Engineer: The target is an Arthrobacter protein containing an Activator of Hsp90 ATPase homologue 1/2-like C-terminal domain: MDTSLFSHAPREPEPAKNAEPVHCRVTVARDSREAFEGFTDLIHLWWPVESHSVAGEGSHVEFEDKVITETSIQDEVLVWGEILDWVPDSHLRLTWHPGTSPAASGELRIDFAEAAPGSTEIHLAHSGWENMPDGQQQRAAYAAGWPEVLARYVRFMGGPA

The starting nanobody is: QVQLQESGGGVVGPGGSLRLACAFSGRIDENWLTAWFRQTPGEERDFVAAIRWSGKVLSYGDFVEGRFTITRDNAKNTVNLQMNFLKPEDTADYYCAAWLRTGDRWPSHYWGQGTQVTVSS

How does it sit?

Analyst: Every structure and binding effect here is computed, not measured. Numbering runs sequentially along each chain. The binder's Leu33, Phe37 and Trp99 gather around target Leu45. Its framework meets the target helix bearing Arg152, Arg155 and Phe156, while CDR3 reaches target Asp41, His44, His60, Glu62 and Glu64.

Engineer: Does the W99Q variant show enhanced affinity over the starting baseline?

Analyst: No, predicted affinity is greatly diminished. In CDR3, Trp99 rests against target His44 and Leu45, and with glutamine no reliable pose emerges. A smaller, polar side chain probably covers that patch poorly.

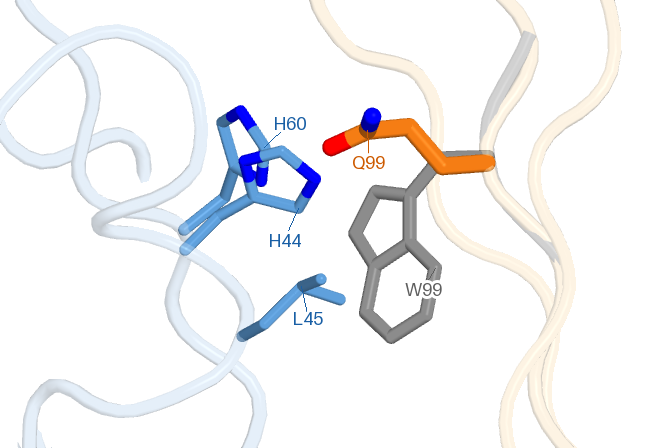
W99Q is overlaid on the earlier pose near target His44, Leu45 and His60, with the old side chain gray, the new orange and target residues blue. Throughout, dashed lines are the polar contacts of just the one model drawn; the text goes by what most predictions agree on, which may be fewer bonds.

Engineer: In which direction do R52Y, R101K and W106L push binding?

Analyst: Sharply downward, in the prediction. The binder's Arg52 in CDR2 and Arg101 in CDR3 form salt bridges with target Glu37 and Asp41, respectively. Its Trp106 lies against target His44 and hydrogen-bonds to the Asp41 backbone, which a leucine side chain cannot do. The variant cannot be placed confidently, and no single substitution can be blamed.

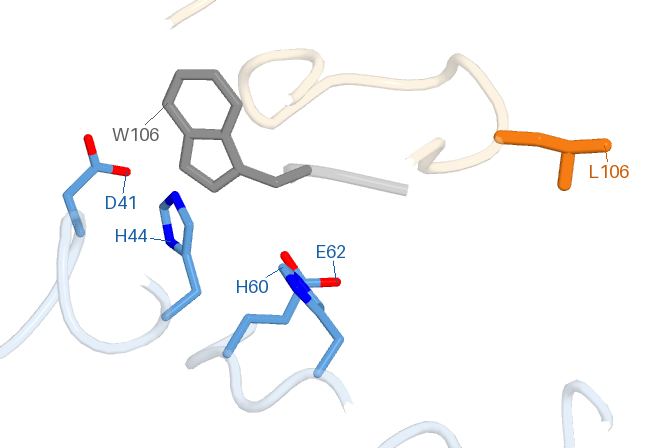
W106L is overlaid on the earlier pose beside target Asp41, His44, His60 and Glu62.

Engineer: Do L33F, S59T and D104E weaken or strengthen binding?

Analyst: They weaken predicted binding severely. In the baseline, CDR1's Leu33 touches target Leu45, CDR2's Ser59 hydrogen-bonds to target Arg30 and the Phe156 backbone, and CDR3's Asp104 grazes target Phe63. Each replacement is larger, so crowding is plausible, but there is no dependable pose to check.

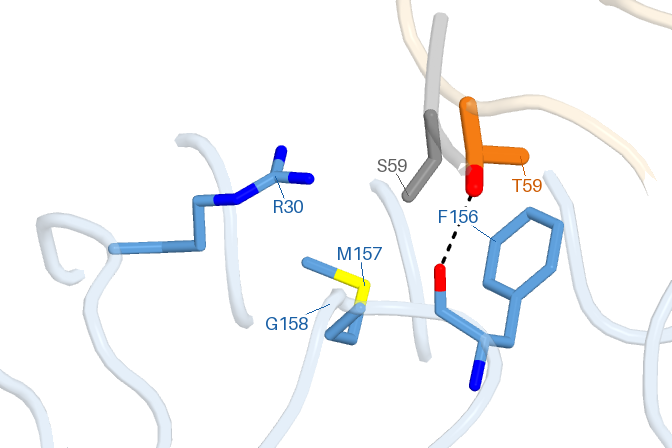
S59T is shown with target Arg30, Phe156, Met157 and Gly158.

Engineer: What do R101D, R105H and W106L do to the strength of the complex?

Analyst: The modelled complex is much weaker, its pose uncertain. Binder position 101 turns negative where it paired with target Asp41, and position 105 largely loses the charge that paired with target Glu62 and Glu64. That probably suits this acidic surface badly, though losing the binder's Trp106 may also matter.

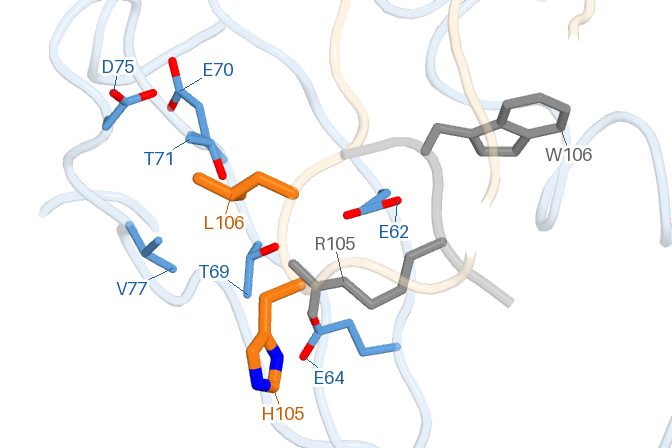
W106L and R105H are overlaid on the earlier pose near target residues including Glu62, Glu64 and Asp75.

Engineer: Does the variant with W99F and L100R show enhanced affinity?

Analyst: Yes, predicted affinity is enhanced, and this becomes the baseline. The binder's Phe99 keeps the packing against target His44 and Leu45, so a smaller aromatic ring appears sufficient. Neighbouring position 100 has no lasting target contact before or after. The contacts don't reveal which substitution helps.

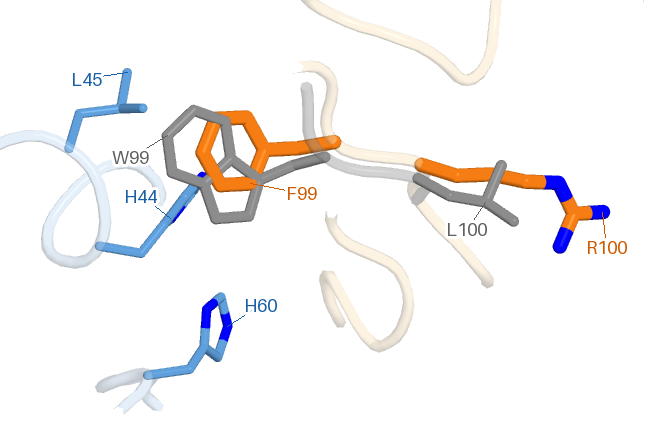
W99F and L100R are shown with target His44, Leu45 and His60.

Engineer: Which way do L33I, A35S and S59L push binding?

Analyst: Steeply downward, with a different predicted pose. Binder position 33 moves from target Leu45 to Asp41, and position 35 in CDR1 loses its faint touch on Leu45. The binder's Leu59 lies against target Arg30, Glu34, Leu42, Phe156 and Met157, but lacks serine's hydrogen bonds. Touching more residues need not mean fitting better.

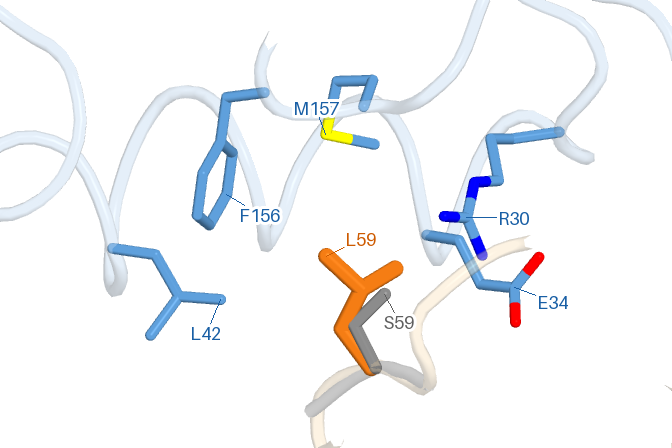
S59L is shown with target Arg30, Glu34, Leu42, Phe156 and Met157, the old binder overlaid on the new pose.

Engineer: Does S108G weaken or strengthen binding?

Analyst: It strengthens computed binding and joins the baseline. Neither residue at this CDR3 position holds a contact with the target, although binder Asp46 gains a salt bridge to target Arg152. Glycine's backbone freedom may let the loop settle more favorably.

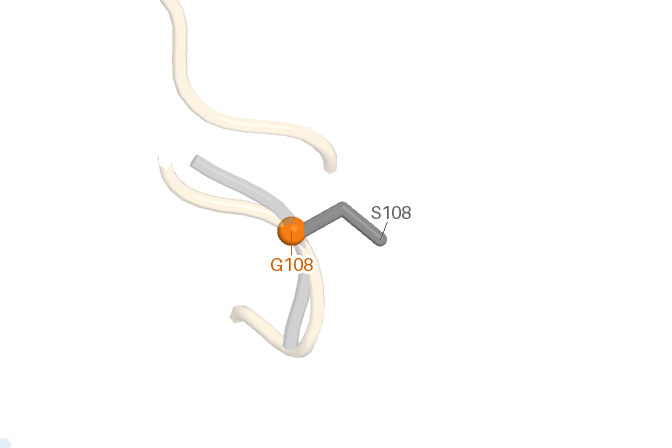
S108G is shown with no target residue close enough to draw.

Engineer: What does H109R do to the strength of the complex?

Analyst: Nothing notable is predicted, so the baseline stays. Either residue at this CDR3 position leans on target His60. The binder's Trp106 gains packing against that histidine but loses its hydrogen bond to target Asp41, perhaps an even trade.

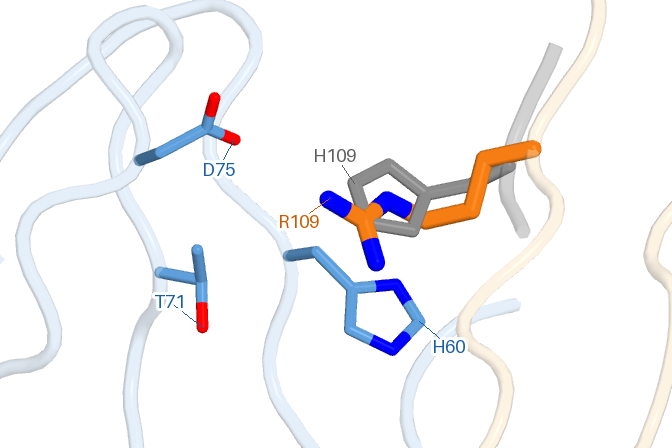
H109R is shown with target His60, Thr71 and Asp75.

Engineer: Does combining K56E, L58I and H109R enhance affinity over the baseline?

Analyst: Yes, expected affinity is enhanced, and all three carry forward. In CDR2, position 56 makes no stable contact either way, while position 58 trades packing on target Leu42 for glancing contacts with target Arg30, Leu42 and Phe156. Binder Arg109 meets target His60, and binder Asp104 gains packing against target Glu64. Since H109R alone is neutral, the benefit presumably involves the CDR2 substitutions or the combination.

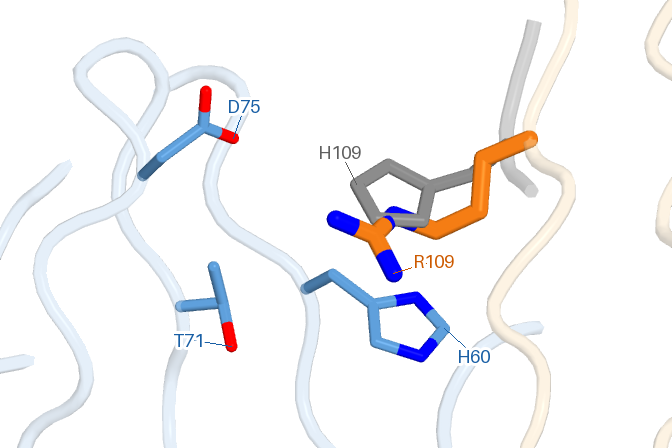
H109R is shown in this combination beside target His60, Thr71 and Asp75.

Engineer: In which direction do L33Y and I58T push binding?

Analyst: Far downward, with no trustworthy pose predicted. Tyrosine brings bulk and a hydroxyl where binder Leu33 meets target Leu45, and threonine adds polarity where binder Ile58 brushes target Leu42 and Phe156. Either could disturb this hydrophobic area.

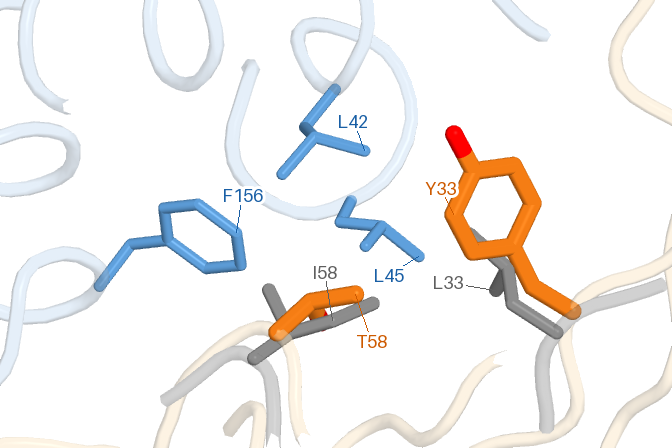
L33Y and I58T are shown with target Leu42, Leu45 and Phe156.

Engineer: Do F99L and R109Y weaken or strengthen binding?

Analyst: They greatly weaken modelled binding. Binder Leu99 keeps target His44 but loses Leu45, while binder Tyr109 keeps target His60 and adds packing and a hydrogen bond at His44. Elsewhere, losses include the salt bridge from binder Asp46 to target Arg152. Uncovering Leu45 may be the cause, but the substitutions aren't separated.

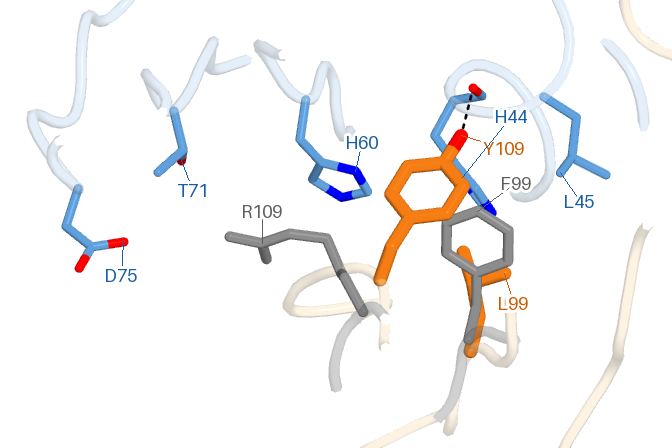
R109Y and F99L are shown with target His44, Leu45, His60, Thr71 and Asp75.

Engineer: What does L33F alone do to the complex?

Analyst: It is predicted to weaken it. The binder's Phe33 reaches target Leu42 and His44 as well as the original Leu45, so lost contacts don't explain the result. The ring may simply fit this space less comfortably than leucine.

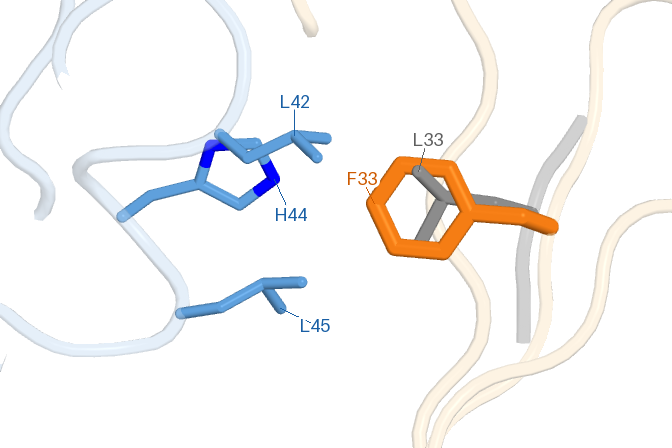
L33F is shown with target Leu42, His44 and Leu45.

Engineer: Does the R52G variant show enhanced affinity?

Analyst: No, computed affinity is comparable, and the baseline keeps Arg52. The salt bridge to target Glu37 disappears, while binder Arg105 gains packing against target Glu62. That bridge therefore looks dispensable here.

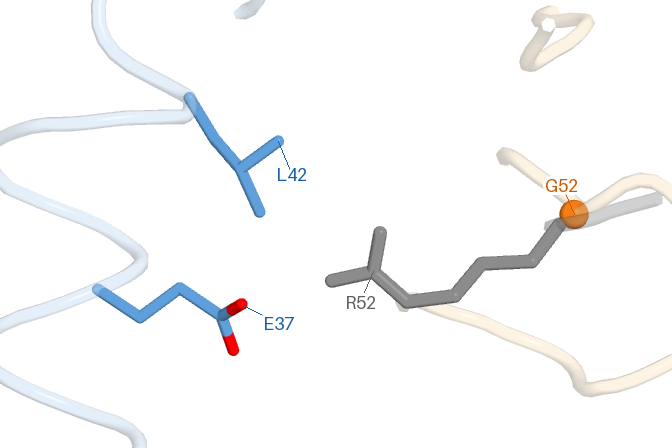
R52G is shown with target Glu37 and Leu42.

Engineer: Which way do F99Y and R105K push binding?

Analyst: Predicted binding stays put, as does the baseline. Binder Tyr99 still covers target His44 and Leu45. Binder Lys105 keeps the salt bridge to target Glu64 but not Glu62, and binder Asp104 loses its packing against Glu64. Retaining an aromatic ring and a positive charge seems enough.

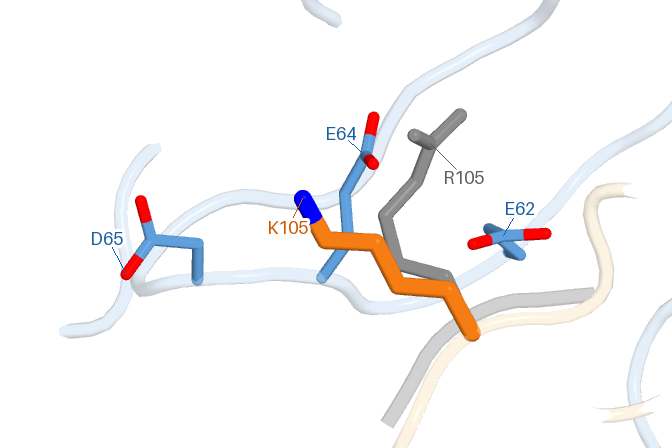
R105K is shown with target Glu62, Glu64 and Asp65.

Engineer: Do L33I and R105P weaken or strengthen binding?

Analyst: They weaken it heavily in the prediction. Binder Ile33 only skims target Leu42 and Leu45. Proline at binder position 105 forfeits the bridges to target Glu62 and Glu64, and its neighbour Asp104 loses hold of target Glu64 and Asp65. Looser packing, lost charge and a constrained loop could all contribute.

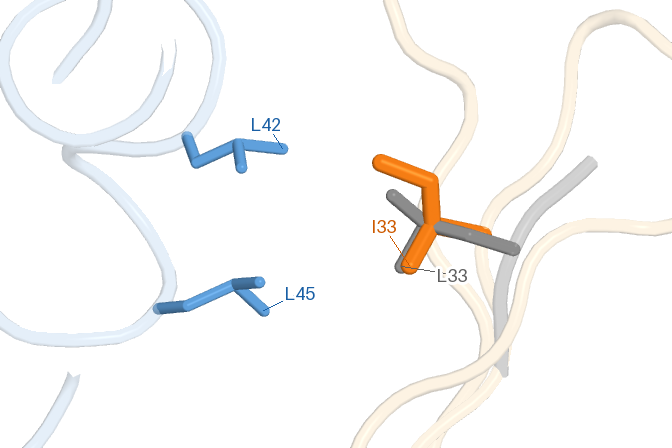
L33I is shown with target Leu42 and Leu45.

Engineer: Which design is best overall?

Analyst: The one carrying K56E, L58I, W99F, L100R, S108G and H109R. It has a confidently modelled interface and is predicted to bind far better than the start: QVQLQESGGGVVGPGGSLRLACAFSGRIDENWLTAWFRQTPGEERDFVAAIRWSGEVISYGDFVEGRFTITRDNAKNTVNLQMNFLKPEDTADYYCAAFRRTGDRWPGRYWGQGTQVTVSS

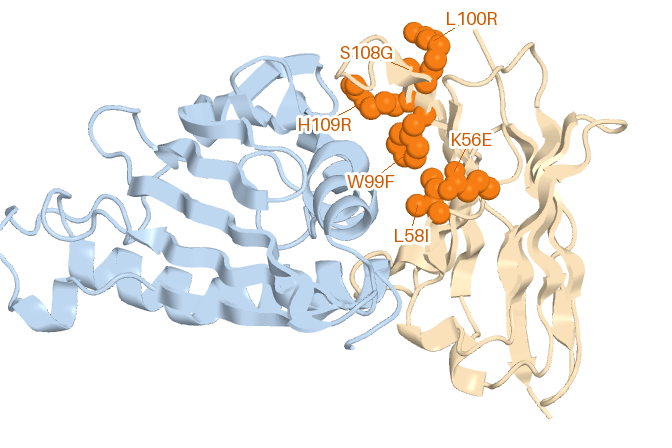
The whole final complex is shown with the target pale blue, the binder pale orange and the substituted side chains as orange spheres.

Engineer: What does this target want from a binder?

Analyst: Around target His44 and Leu45, the predictions favor leucine at binder position 33 and an aromatic ring at 99, with phenylalanine or tyrosine both workable. They favor positive residues at binder positions 101 and 105, facing target Asp41, Glu62 and Glu64, and keeping the binder's Trp106 and Ser59, though that evidence comes from combined substitutions. Glycine suits binder position 108. The framework's acidic Glu44, Asp46 and Asp62 pair with target Arg152 and Arg155, and its Phe37 and Phe47 supply packing, but none is varied.

The predictions disfavor phenylalanine at binder position 33 and glutamine at 99. Less directly, they argue against other replacements for Leu33 and against stripping positive charge from positions 101 and 105.